Mutations in a minibinder against a Pediococcus claussenii TetR family regulator

The binder covered a surface made of several helices and neighboring loops on the target, a TetR family transcriptional regulator from Pediococcus claussenii. Aromatic and aliphatic side chains lay there among charged and polar ones. Nothing was tested at the bench, so all structures and binding outcomes are model predictions.

Target sequence: MYSDKIFTIKADKRNAITNALLTEFSNYSLADSQVARIVKDANISRGAFYNYFKDLSEAYQYLYGLALKDIHSNITHNPTLSSVDFVNEVRSFLKSTEKSTYYHFIQMHYRYNESYVAKRVVPADSQNNIHWAQTVLSHEVIRDSLLQPSTTNDRLKQLSFVLEKLED

Starting binder, 77 residues: DEDLDEEEEEAYERWQSLLPLVFGASELEFLVENFASPEAVYDFLFGDKDLSEEARRERKAFVLAFSKYAKAYRESQ

Predicted structure:
Amino acid sequence: MYSDKIFTIKADKRNAITNALLTEFSNYSLADSQVARIVKDANISRGAFYNYFKDLSEAYQYLYGLALKDIHSNITHNPTLSSVDFVNEVRSFLKSTEKSTYYHFIQMHYRYNESYVAKRVVPADSQNNIHWAQTVLSHEVIRDSLLQPSTTNDRLKQLSFVLEKLED
Amino acid sequence: DEDLDEEEEEAYERWQSLLPLVFGASELEFLVENFASPEAVYDFLFGDKDLSEEARRERKAFVLAFSKYAKAYRESQ
């Protein structure tokens, strides 16, 4: 876990740093990002940057956590998850992401940065094959829909068809 | 566990189904690796939203479901 120091400073300074990170990671992959641009945009010293973040990876993780919080701020807890409700939740997540100020950052995340931040490993669970399929298929539908938004409805129809067949 | 009432068990089953949907696999991996506990994850994402009995029930259910996921994730490494 990265340091909590970034949360202890004045809100306007924290927001300036956050906005500089959002700009940088929305326009450059993590591999191509530069501390120099971030500190210039945030109007802080390079030394101050390293006081808050050990490196660009920690700064990325900080921003990614804020993005997740924002995108999931309106999550609902439906009492029933049929295949129809599951597909509707995927659709709702994609709409929430599209409306988020983190939208372009999340697109860049799926396009370039997943492999640098975390290696996706779906847990082995022999107890529920439908859960496994939901996990694997929803990730691919979400990723590909965010990278090619015009295909979203077709990908959701594919997801719905397959999950209904598995429930038979 | 043995301390879950009927509403808590329903919430737990909902969270087991929702985790791979809402967060995606890379999001779940990030949350497991970058937060000290399932409680910390919940409190970061949702912690100031509601102090009702329903909210406390949802928090308990989330923590248990996320703990099961985190255990499975760590065992698969």
């Amino acid at each position: 876990m990265y340091s909590d120091k970034i949360f202890t400073i004045k809100a306007d300074k924290r927001n300036a740093i956050t906005n500089a990170l959002l700009t940088e990671f929305s326009n450059y992959s993590l591999a191509d990002s530069q501390v120099a641009r971030i500190v210039k945009d945030a109007n802080i010293s390079r030394g101050a940057f390293y006081n808050y973040f050990k490196d660009l990876s920690e700064a990325y993780q900080y921003l990614y956590g804020l993005a997740l919080k924002d995108i999931h701020s309106n999550i609902t807890h439906n009492p029933t998850l049929s295949s129809v409700d599951f597909v509707n939740e995927v659709r709702s997540f994609l709409k929430s992401t599209e409306k988020s100020t983190y939208y372009h950052f999340i697109q860049m995340h799926y396009r370039y940065n997943e492999s640098y931040v975390a290696k996706r490993v779906v847990p082995a669970d022999s107890q529920n094959n439908i859960h496994w399929a939901q996990t694997v298929l929803s990730h691919e539908v979400i990723r590909d829909s965010l990278l090619q938004p015009s295909t979203t409805n077709d990908r959701l129809k594919q997801l719905s068809f397959v999950l209904e067949k598995l429930e038979d | 566990d043995e301390d879950l009432d009927e509403e808590e068990e329903e919430a737990y089953e909902r969270w087991q189904s929702l985790l791979p949907l809402v967060f995606g696999a890379s999001e779940l991996e990030f949350l497991v690796e970058n937060f000290a506990s399932p409680e910390a994850v919940y409190d970061f994402l949702f912690g100031d939203k509601d102090l009702s009995e329903e909210a406390r029930r949802e928090r308990k259910a989330f923590v248990l479901a996320f703990s099961k996921y985190a255990k499975a994730y760590r065992e698969s490494q």

Every mutation was in the binder, and each candidate was built on the running best, initially this starting design.

The first candidate combined R14F, P20V and F35L. Binder R14 had grazed the target's H77 to L81 loop, P20 had rested on target T135, and F35 had brushed target M1. The set seemed strongly unfavorable to predicted binding. V20 kept the T135 contact, F14 only skimmed target L81 and E89, and L35 had no lasting partner. The new hydrophobic side chains apparently found little to bury against, though no single mutation could be blamed.

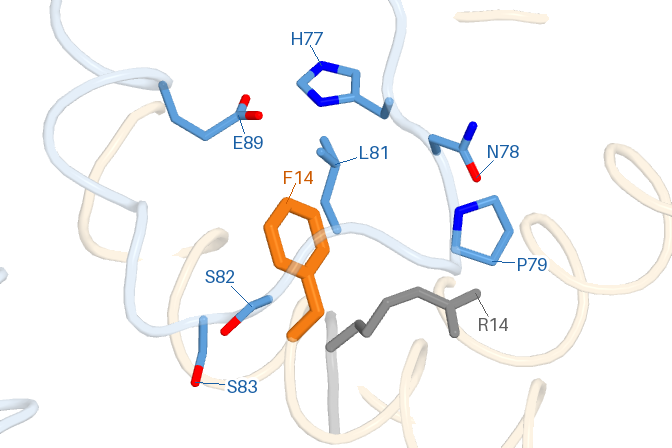
R14F near target H77, N78, P79, L81 and E89, with the old side chain gray, the new one orange and target residues blue. Each close-up shows one of several predicted models, with close polar atoms joined by dashes; the discussion ignores those that don't recur across predictions.

Next came R14Q, E27R and F46S. Besides R14's light loop contacts, binder E27 had touched target L68 and hydrogen-bonded to H72, while F46 had leaned on target I75. My guess from the model was that these greatly weakened binding. No reliable placement emerged. Reversing the charge at 27 or removing the ring at 46 could each have contributed.

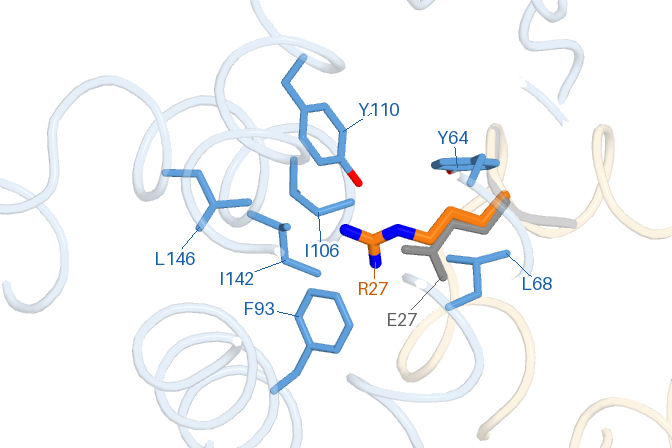
E27R, laid onto the earlier design's pose, among target Y64, L68, F93 and Y110.

I then looked at L31I, F44A and F46Y. Binder L31 had met target L68, and F46 target I75. Binder F44 had covered target G65 and L66, with a backbone hydrogen bond to K69. The predicted call was sharply reduced binding. The model could not settle on a complex. Alanine at 44 was the most drastic change in size, but its effect was not isolated.

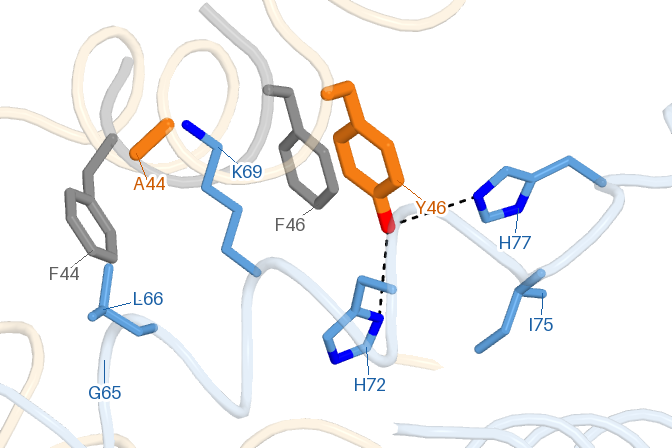
F46Y and F44A beside target G65, L66, K69, H72 and I75.

Y69L changed a residue in the binder's fourth helix that had no consistent target contact. In comparison to the running best, this candidate showed essentially no change in predicted affinity. Leucine reached target V121 and binder S26 gained a hydrogen bond to target Y64, but contacts with target A118 and L66 were lost. These changes may have offset one another, and the mutation was not kept.

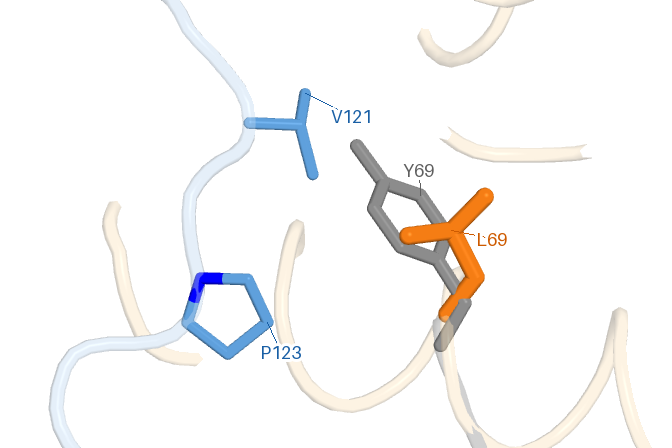
Y69L with target V121 and P123.

F44S, made alone, replaced the ring lying over target G65 and L66 at the position that also hydrogen-bonded to K69. It seemed highly unfavorable to binding in the model. Serine retained only a faint contact with K69. Glycine leaves an open patch on a helix, which a broad ring can cover and a small side chain cannot. That reading also fit the earlier candidate containing F44A.

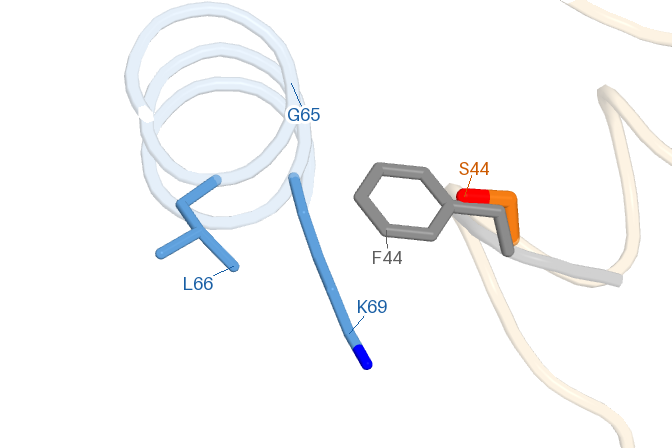
F44S facing target G65, L66 and K69.

L31Y put a larger, aromatic residue where leucine had touched target L68. My guess from the prediction was that it left binding about unchanged. Tyrosine kept L68 and added both contact and a hydrogen bond with target H72, while binder F44 lost target L66 and binder L45 lost target L68. There was apparently room for the ring but no net benefit, so leucine stayed.

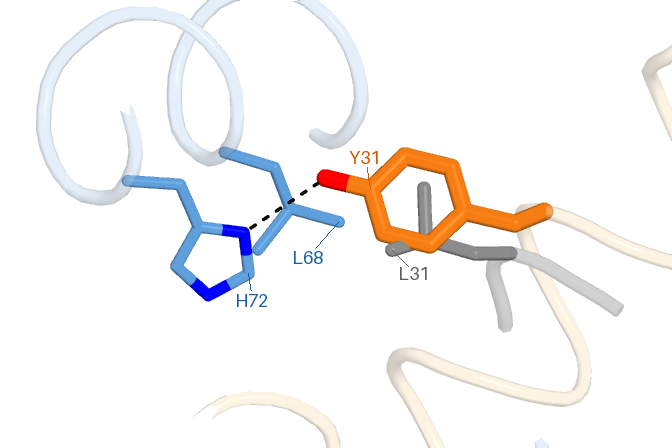
L31Y next to target L68 and H72.

I looked next at S76M, near the binder's C-terminus, where serine had no regular partner. The predicted call was little or no effect on binding. Methionine lay against target V121, V122 and P123. Perhaps a flexible side chain on this peripheral loop added too little to matter. It was not retained.

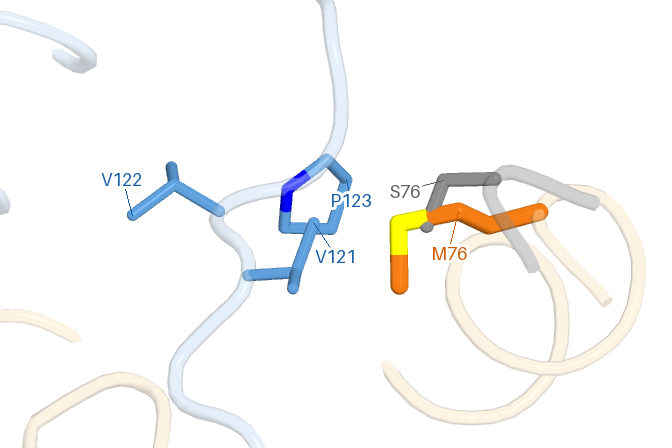
S76M alongside target V121, V122 and P123.

R14S, V22L and F23H came together in the first helix. Binder R14 had skirted the target loop around P79, V22 had touched target H72 and I75 with a backbone hydrogen bond to H72, and F23 had also rested on H72. Relative to the running best, this candidate showed a gain in predicted affinity, and all three mutations were carried forward.

The binder shifted on the target. S14 touched target P79 and hydrogen-bonded to the N78 backbone, while L22 still met H72 and I75. H23 now lay against target V122 and T135, with a backbone hydrogen bond to R120. A short polar residue at 14 and a more polar ring at 23 may have suited the exposed loop backbones, but the credit belonged to the set.

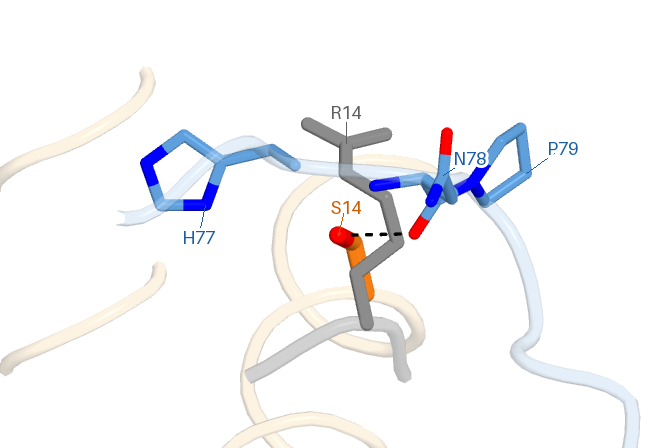
R14S by target H77, N78 and P79.

A25E altered an alanine that, in the shifted pose, sat against target F93 and made a backbone hydrogen bond to Y110. Placed in the new running best, it seemed unfavorable to predicted binding. Glutamate touched target F93 and I142, and binder L22 lost target H72. The likely cost was pushing a larger, charged group between hydrophobic side chains.

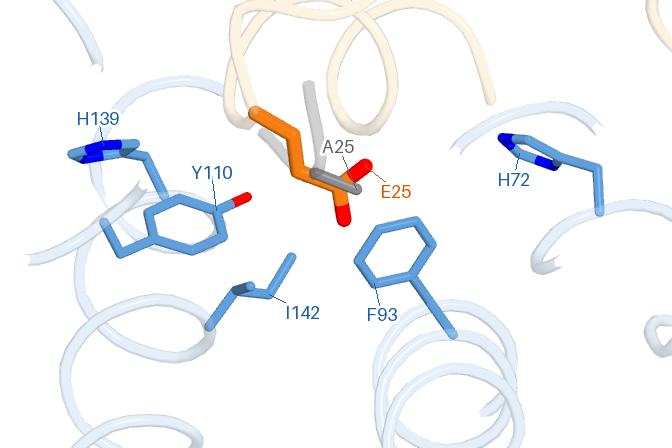
A25E among target H72, F93, Y110, H139 and I142.

D3E lengthened an acidic residue near the binder's N-terminus that had no persistent contact with the target. My guess from the model was that binding stayed much the same. Glutamate found no partner either, as expected of a conservative change away from the interface, and it was not kept.

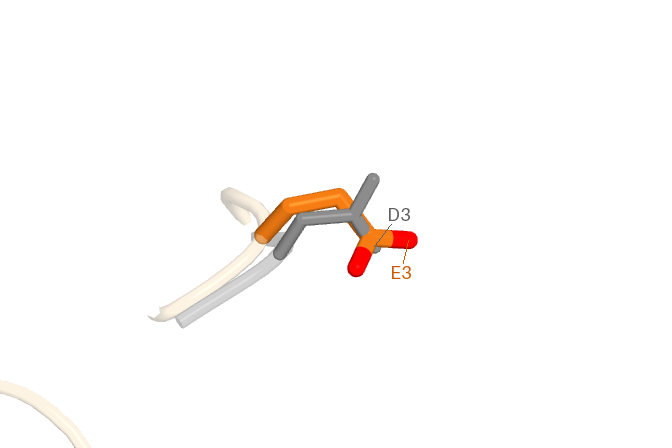
D3E, with no target residue close enough to be drawn.

I then looked at E29D, L45N and Y73S. Binder E29 had lain along target R120 and hydrogen-bonded to the V121 backbone, L45 had touched target L68 and K69, and Y73 had met target V121. The predicted call was much reduced binding. No dependable binding arrangement was found. The shorter acid may have fallen short of the loop while the other two mutations removed hydrophobic surface, but their effects could not be separated.

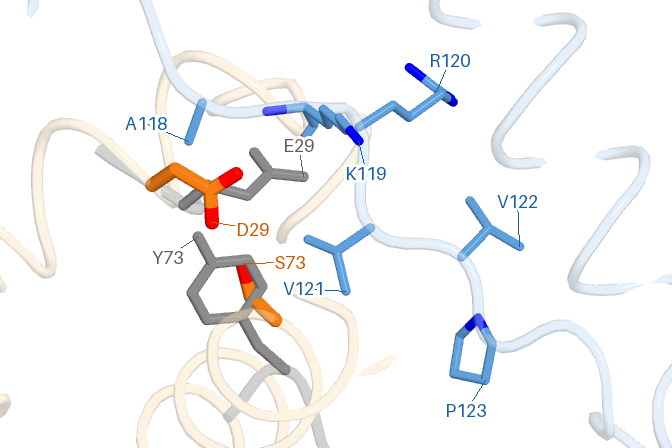
E29D and Y73S along the target stretch from A118 to P123.

Another candidate carried L22V, F30A and E58D. Binder L22 had contacted target H72 and I75, F30 had spanned target Q61, Y64, G65, L68 and V117, and E58 had just reached target H77. Against the running best, it showed a loss of predicted affinity. V22 only grazed H72, A30 only grazed target A118, and D58 remained marginal. Emptying the space filled by F30 was a plausible cause, although the smaller residue at 22 could have shared responsibility.

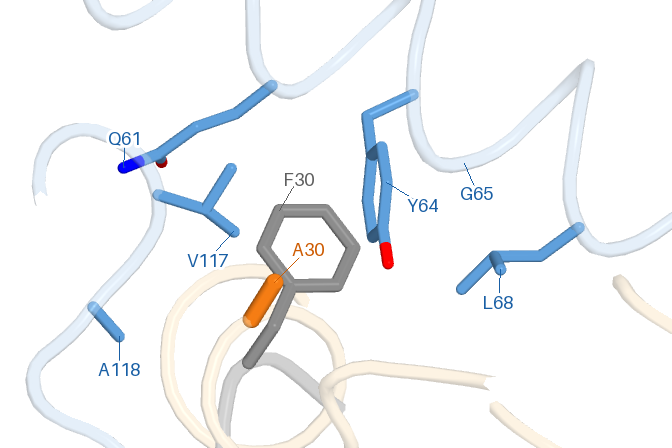
F30A with target Q61, Y64, G65, L68, V117 and A118.

Y69L was tried again in the shifted pose, where the tyrosine touched target P123. It seemed inconsequential for predicted binding. This time leucine made no lasting contact, and the first helix traded some partners for others. Position 69 apparently contributed little in either pose, and tyrosine remained.

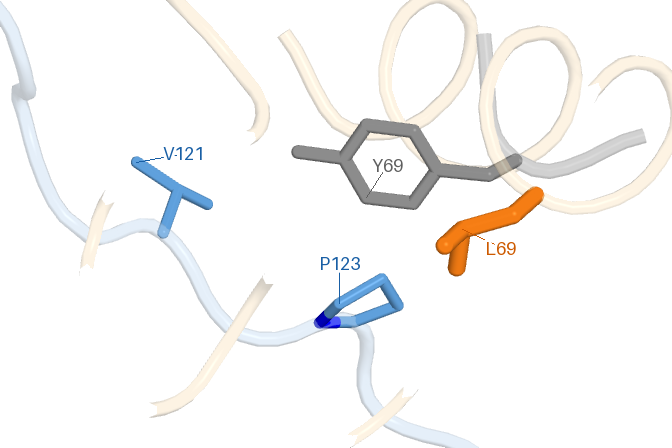
Y69L in the shifted design, near target V121 and P123.

E29Y, on its own, replaced the glutamate that contacted target R120 and the V121 backbone. My guess from the prediction was that it severely weakened binding. The model gave no trustworthy pose. Together with the candidate containing E29D, this suggested that the loop suited an acid with glutamate's reach, able to accept a backbone hydrogen bond beside a positive arginine.

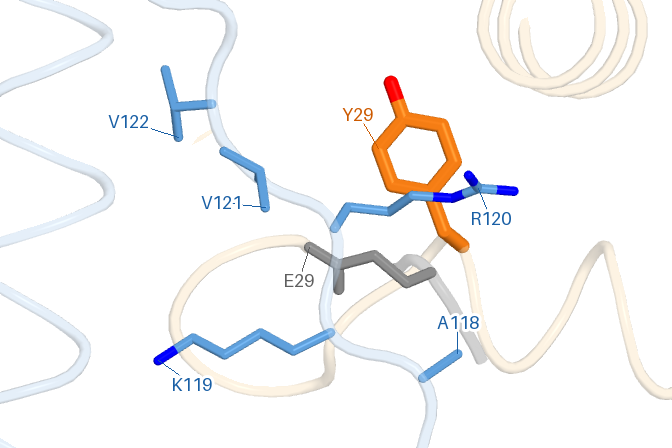
E29Y beside target A118, K119, R120, V121 and V122.

I looked next at P20G, where proline had pressed against target F86, H131, Q134 and T135. The predicted call was enhanced binding, and the mutation joined the running best. Glycine made only light contacts, but binder L21 gained target F93, H23 hydrogen-bonded to the target's V121 backbone, and S26 hydrogen-bonded to target E114. Binder S14 lost its bond to target N78. Removing proline's bulk and rigidity probably let neighboring residues settle better, which was compatible with the poor showing of the set containing the bulkier P20V.

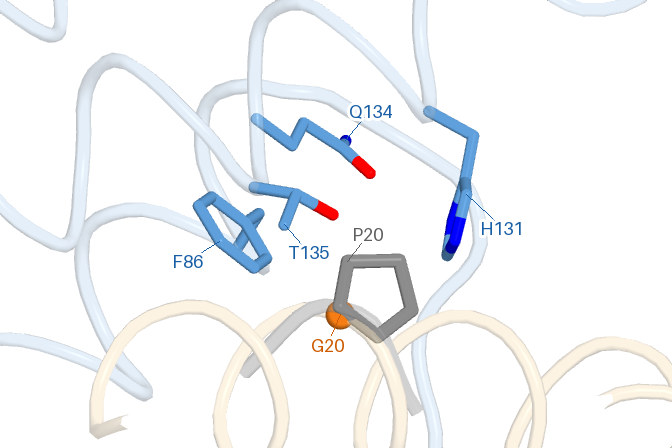
P20G opposite target F86, H131, Q134 and T135.

E13D, S26E and E33Q were made together. Binder E13 had no stable contact, S26 had hydrogen-bonded to target E114 and R120, and E33 had brushed target M1. Compared with the running best, the candidate showed a large loss of predicted affinity. D13 stayed clear of the target and Q33 touched target A118. E26 gained a hydrogen bond to target H139 but sat close to the negative E114. Repulsion there was the likeliest explanation, though S26E was not tested alone.

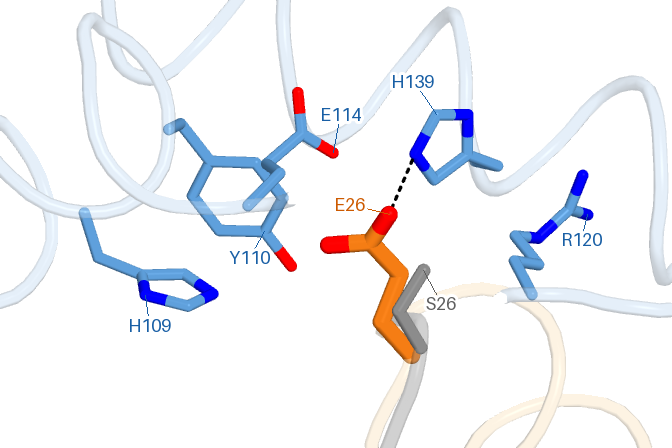
S26E among target H109, Y110, E114, R120 and H139.

The best design overall carried R14S, P20G, V22L and F23H. It was predicted to bind far better than the start, with a confidently modelled interface.

Final binder: DEDLDEEEEEAYESWQSLLGLLHGASELEFLVENFASPEAVYDFLFGDKDLSEEARRERKAFVLAFSKYAKAYRESQ

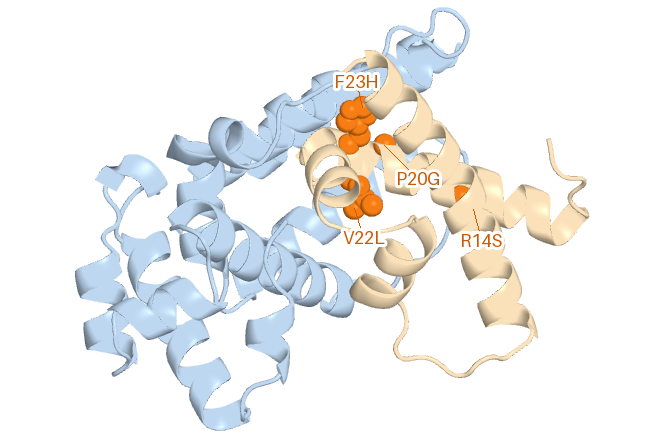
The final complex, with the target pale blue, the binder pale orange and side chains that differ from the start shown as orange spheres.

The predictions favored hydrophobic cover on the target's helices: binder F44 over target G65 and K69, F30 against target Y64, L68 and V117, and L45 on target L68 and K69. Binder L21 and the small A25 met target F93, while L22 and E27 engaged target H72. Near the target's R120 loop they favored polar partners, namely binder H23 and E29 for the loop backbone and a small, neutral S26 between target E114 and R120. Glycine was preferred at binder position 20.

The clearest things to avoid, each tested alone, were serine at binder position 44, tyrosine at 29 and glutamate at 25. Grouped mutations also argued against shrinking binder F30 or placing an acid beside target E114. Added contacts at binder positions 31, 69 and 76 brought no predicted gain.